Interviewer: The target is a Rap1a immunity protein domain-containing protein from Alphaproteobacteria.

Target sequence: MRRGSICLPLAALFAAAMSSPASAASGDMTVATFLSKYDALLKKGLFALGSADAKLLKAEGEAAGEAYSARLRADKAAGRAPHSCPPPRGRLSQNEFIRGVQQYPSASRGQVTLKMAVADLMRKKFPC

Starting minibinder: MKKKKKKKKKEAKKMLEEEYKEYQENQREKEEALENGDEDRALDLFMKGIMNEFFSGGDKDLYEKEMKKLDE

All structures and binding effects discussed here are computed, not measured. What does Asp59Tyr do in the binder's second helix?

Designer: Predicted binding is improved, and this mutant becomes the current lead. Neither side chain holds a steady target contact here, so the cause is unclear. Nearby, binder Ile50 and Phe54 gain packing against target Phe97, though other contacts are lost.

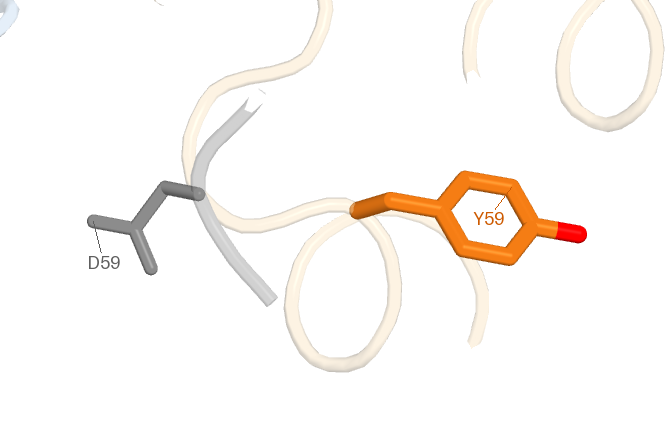
Asp59Tyr, with the old side chain gray and the new one orange; target residues, blue in close-ups, are too distant to be drawn here. Dashes in these pictures mark polar contacts in a single prediction; the text counts only contacts that most of the models share.

Interviewer: What about Met47Pro in the same helix?

Designer: It is less likely to bind, by the model. Methionine lies against target Gly65, Tyr68, Ser69 and Met122, whereas proline reaches only Gly65 and Ser69. Proline may also strain the helix.

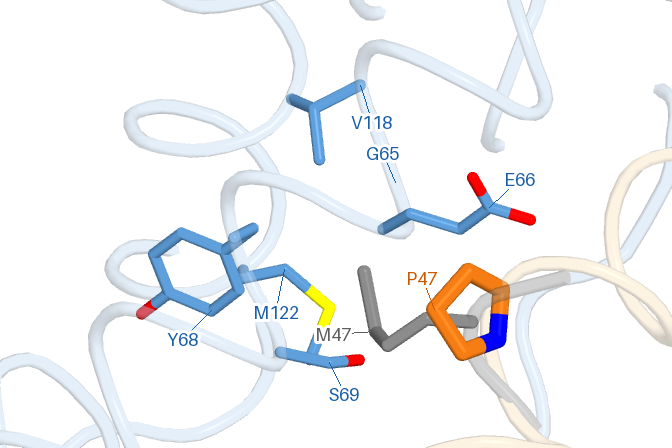
Met47Pro near target Gly65, Tyr68, Ser69 and Met122.

Interviewer: And Gly57Lys/Gly58Ala, further along?

Designer: Predicted binding improves, making this the current lead. Lys57 rests against target Gln94, which glycine only grazed, and Ala58 comes just within reach of target Tyr38 and Gln94. Replacing flexible glycines may also steady the helix, but neither substitution can be credited alone.

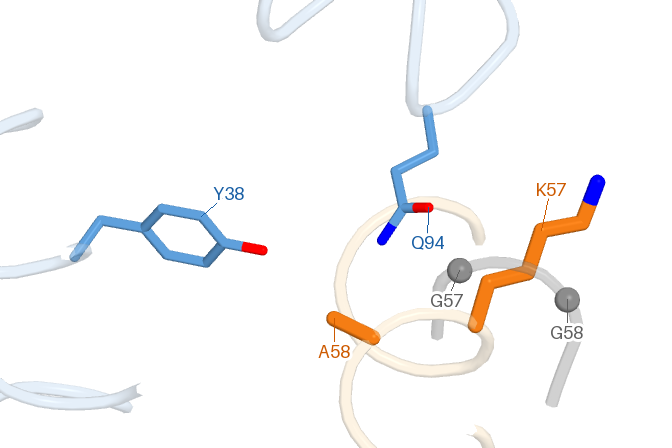
Gly57Lys/Gly58Ala near target Tyr38 and Gln94.

Interviewer: How does Lys8Leu/Phe55Leu fare, with one substitution in each helix?

Designer: Predicted binding is essentially unchanged, so neither is kept. Leu8 touches target Leu46 and Phe47, just as lysine did. Phe55 contacted target Tyr38, Leu57 and Lys58, while the smaller leucine retains only Lys58.

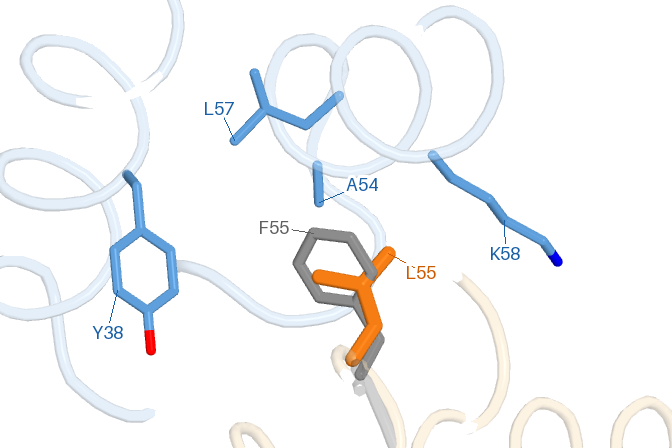
Phe55Leu near target Tyr38, Leu57 and Lys58.

Interviewer: What happens with Leu43Met, early in the second helix?

Designer: The model finds it about as likely to bind as the current lead, which stays. Methionine preserves leucine's contacts with target Ser69 and Leu72 and adds Pro86. Either hydrophobic side chain seems to serve.

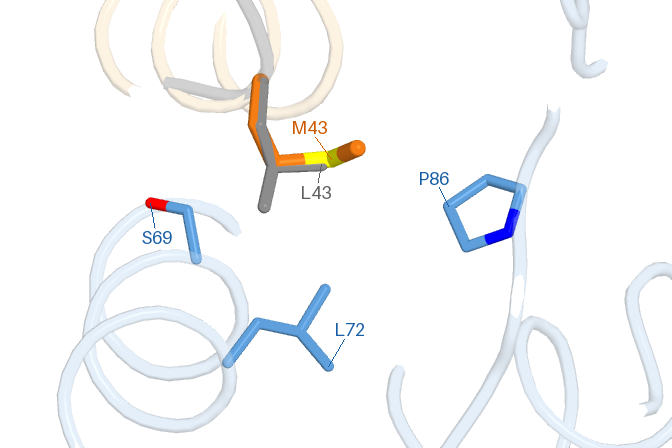
Leu43Met near target Ser69, Leu72 and Pro86.

Interviewer: And Phe55Leu on its own?

Designer: Predicted binding stays about level. Leucine again gives up target Tyr38 and Leu57 while holding Lys58, suggesting that the ring's extra reach contributes little. The current lead keeps Phe55.

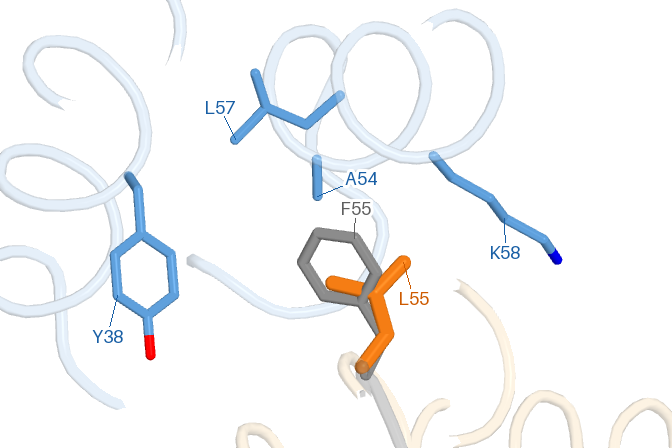
Phe55Leu near target Tyr38, Ala54, Leu57 and Lys58.

Interviewer: What does Glu19Leu do in the first helix?

Designer: It leaves predicted binding essentially unchanged and is not carried forward. Glutamate forms a salt bridge with target Lys58, while leucine has no lasting contact. That charge pair appears dispensable, perhaps because water competes for it.

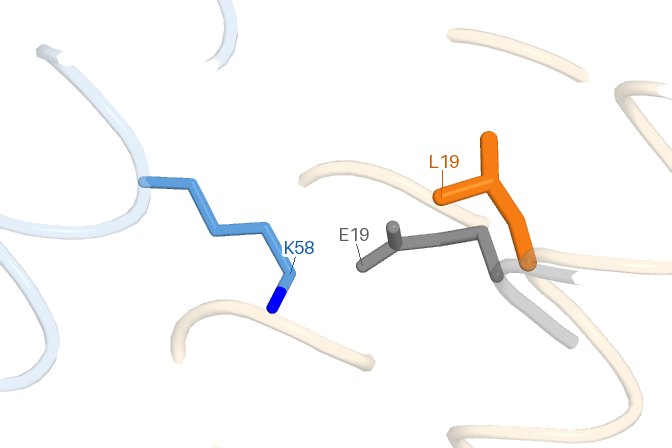
Glu19Leu near target Lys58.

Interviewer: Suppose Tyr59Asp restores the original residue?

Designer: Predicted binding is reduced, so Tyr59 stays. In this background both residues touch target Leu49, a nonpolar neighbor that probably suits a ring better than a charge. Binder Ile50 also loses the contact with target Phe97 that arrived with tyrosine.

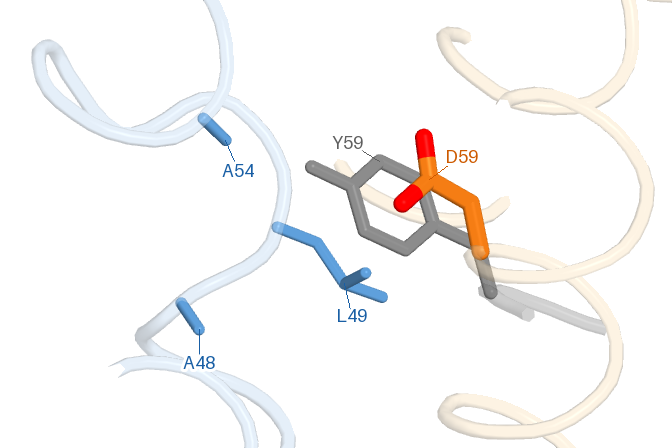
Tyr59Asp near target Ala48, Leu49 and Ala54.

Interviewer: What about Phe46Asp/Phe54Gln, both in the second helix?

Designer: This mutant is less likely to bind, by the model, and its pose shifts. Phe46 lay against target Gly90, Arg91, Met122 and Phe126; aspartate holds only Arg91, with a salt bridge. Phe54 sat among target Tyr38, Gln94, Phe97 and Ile98, with a backbone hydrogen bond to Gln94; glutamine merely brushes Gln94. One charge pair apparently cannot replace two patches of hydrophobic packing, though the substitutions' separate costs are unknown.

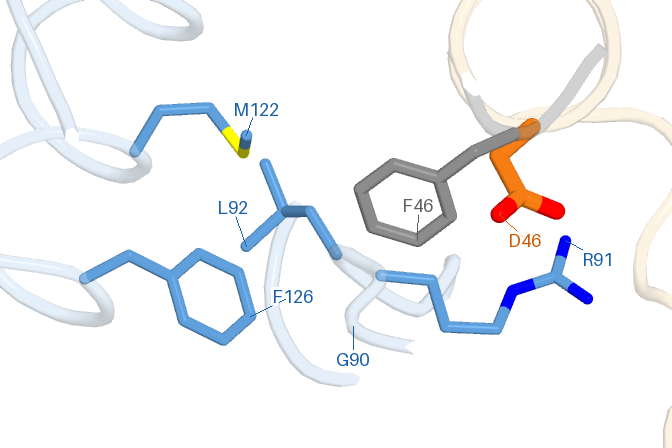
Phe46Asp near target Gly90, Arg91, Met122 and Phe126.

Interviewer: And Ile50Ala/Phe54Ala, a helical turn apart?

Designer: Predicted binding is greatly reduced. Ile50 touched target Leu92 and Phe97, but alanine retains only Leu92. Ala54 loses the ring's packing and only skims target Gln94. Together, the two short side chains probably leave this hydrophobic surface underfilled.

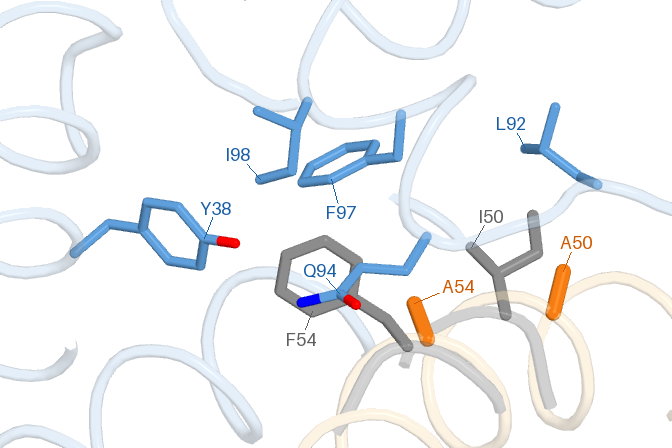
Ile50Ala/Phe54Ala near target Tyr38, Leu92, Gln94, Phe97 and Ile98.

Interviewer: How does Glu31Trp/Asn52Asp compare?

Designer: By the model, it is less likely to bind. Trp31, in the first helix, forfeits glutamate's salt bridge to target Arg89 and finds no stable replacement. Asn52 hardly touched target Lys58 and Glu62; aspartate pairs with Lys58 but sits near the negative Glu62. Either the lost contact or the repulsion could be responsible.

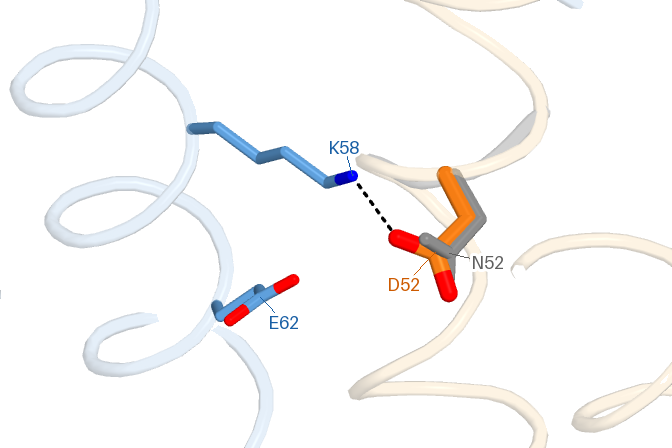
Asn52Asp near target Lys58 and Glu62.

Interviewer: What does Met47Asn do?

Designer: It sharply reduces predicted binding. Asparagine touches target Gly65 and hydrogen-bonds to Ser69 but, like proline, misses Tyr68 and Met122. That shared loss suggests this site needs a long nonpolar side chain.

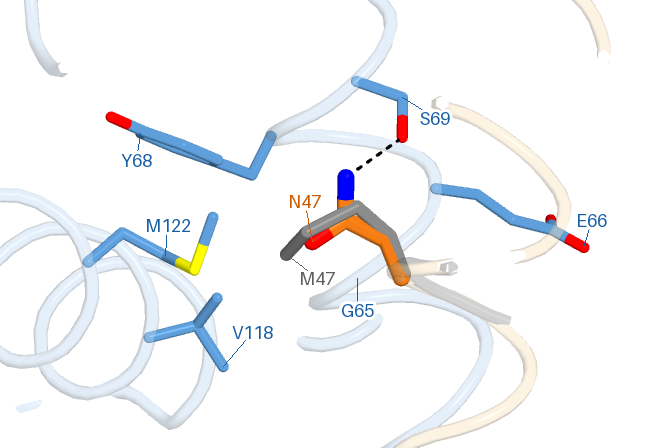
Met47Asn near target Gly65, Tyr68, Ser69 and Met122.

Interviewer: And Phe54Tyr, which adds a hydroxyl?

Designer: Predicted binding is reduced. Tyrosine gains a hydrogen bond to target Tyr38 and still packs against Tyr38, Gln94 and Phe97. However, it loses Ile98 and the backbone hydrogen bond to Gln94, so the hydroxyl may unseat the ring.

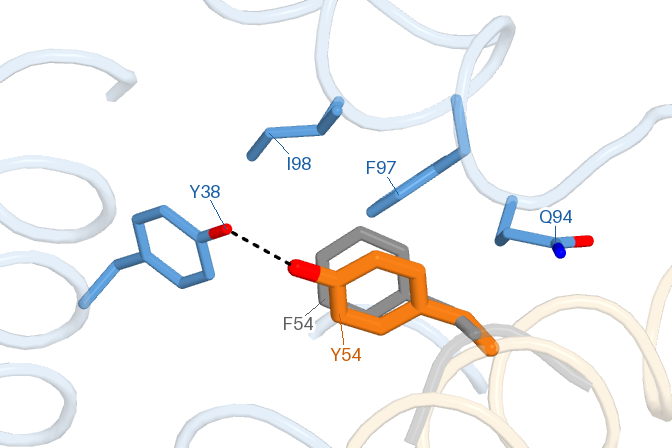
Phe54Tyr near target Tyr38, Gln94, Phe97 and Ile98.

Interviewer: What about Phe54Trp?

Designer: Tryptophan makes the binder less likely to bind, by the model. It touches target Tyr38 and Gln94 but loses Phe97, Ile98 and the backbone hydrogen bond. Every replacement tried here loses Ile98 and that bond, which suggests a site closely matched to phenylalanine.

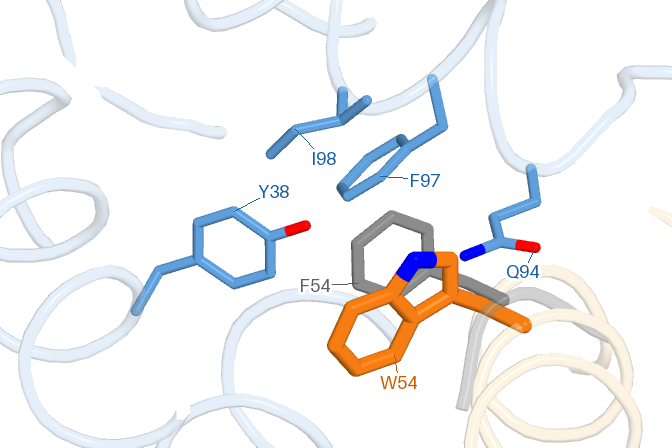
Phe54Trp near target Tyr38, Gln94, Phe97 and Ile98.

Interviewer: How does Glu31Gln fare?

Designer: Predicted binding is about the same, and the current lead stands. A hydrogen bond replaces the salt bridge to target Arg89, so a neutral polar partner seems sufficient.

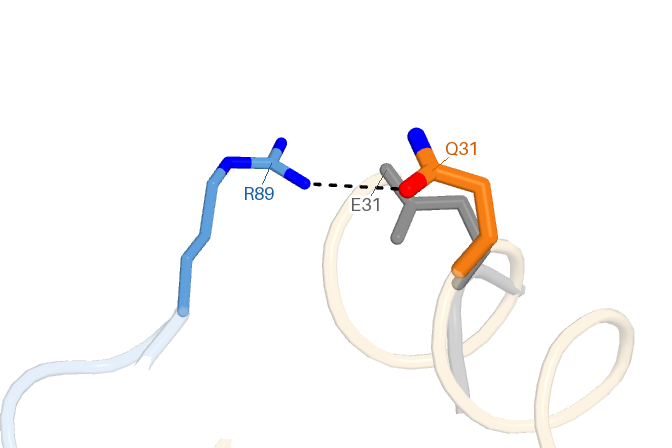
Glu31Gln near target Arg89.

Interviewer: And Glu66Asp, near the binder's C-terminus?

Designer: There is no appreciable change in predicted binding, so Glu66 stays. Aspartate maintains glutamate's contact with target Leu46, hydrogen-bonds to its backbone and also touches Gly45. These additions bring no evident benefit.

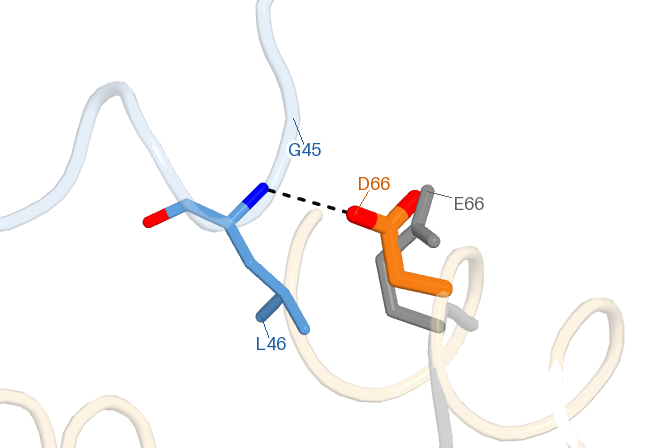
Glu66Asp near target Gly45 and Leu46.

Interviewer: What happens with Glu66Ile/Met67Tyr?

Designer: Predicted binding is reduced. Glu66 rested on target Leu46 and Met67 grazed it, but neither replacement contacts the target consistently. Losing hold of that leucine may explain the drop, though I cannot assign it to either substitution.

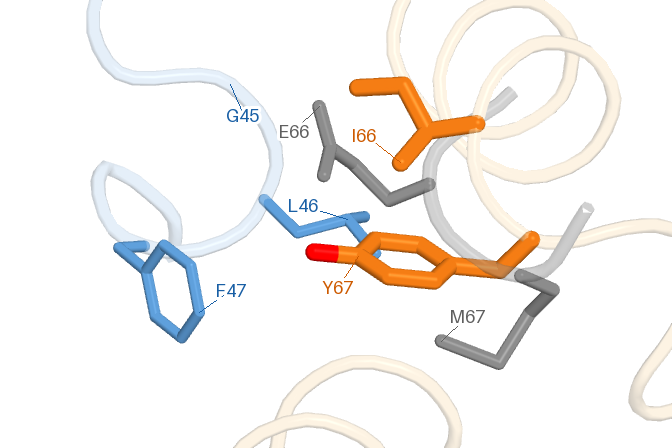
Glu66Ile/Met67Tyr near target Gly45, Leu46 and Phe47.

Interviewer: What does Ala58Met do in the second helix?

Designer: Predicted binding is greatly improved, and this becomes the current lead. Alanine only brushed target Tyr38 and Gln94, while methionine packs against Tyr38 and Leu42. Its long, flexible side chain probably covers hydrophobic surface that alanine could not reach, extending the patch around binder Phe54.

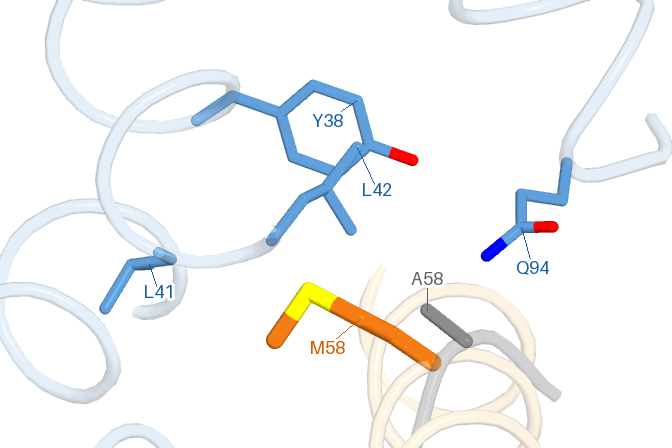
Ala58Met near target Tyr38, Leu41, Leu42 and Gln94.

Interviewer: Which design is best overall?

Designer: That one, which carries Gly57Lys/Gly58Met/Asp59Tyr relative to the start. It is far more likely to bind, by the model, and its interface is predicted with confidence. Its Tyr59 now touches target Leu49 and Ala54 and hydrogen-bonds to the backbone of Gly50.

Final sequence: MKKKKKKKKKEAKKMLEEEYKEYQENQREKEEALENGDEDRALDLFMKGIMNEFFSKMYKDLYEKEMKKLDE

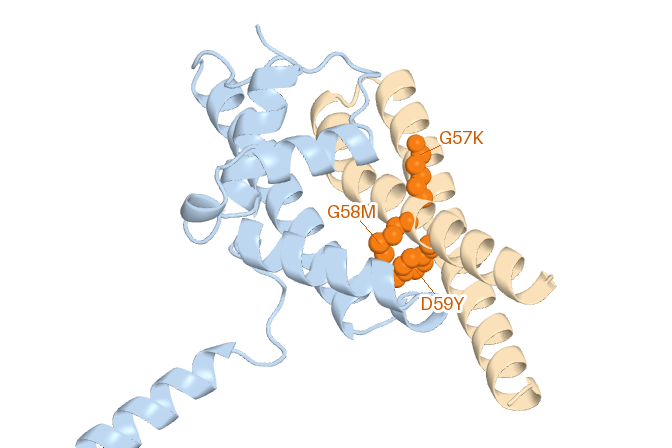
The final complex, with the target pale blue, the binder pale orange and side chains that differ from the start as orange spheres.

Interviewer: So what does this target want from a binder?

Designer: The predictions favor well-fitted hydrophobic side chains along the second helix. Binder position 47 suits a long nonpolar residue reaching target Tyr68 and Met122. Position 54 prefers phenylalanine, among target Tyr38, Phe97 and Ile98. Position 58 benefits from methionine against target Tyr38 and Leu42, and position 59 prefers tyrosine to aspartate beside target Leu49. Binder Phe46, Ile50 and Lys57 also look worth keeping, although each was changed only alongside another residue.

There is more freedom at binder positions 19, 43 and 55, and conservative swaps are tolerated at 31 and 66. The predictions argue against shortening the central hydrophobic side chains, enlarging the ring at 54, or trading nonpolar packing for a hydrogen bond or salt bridge.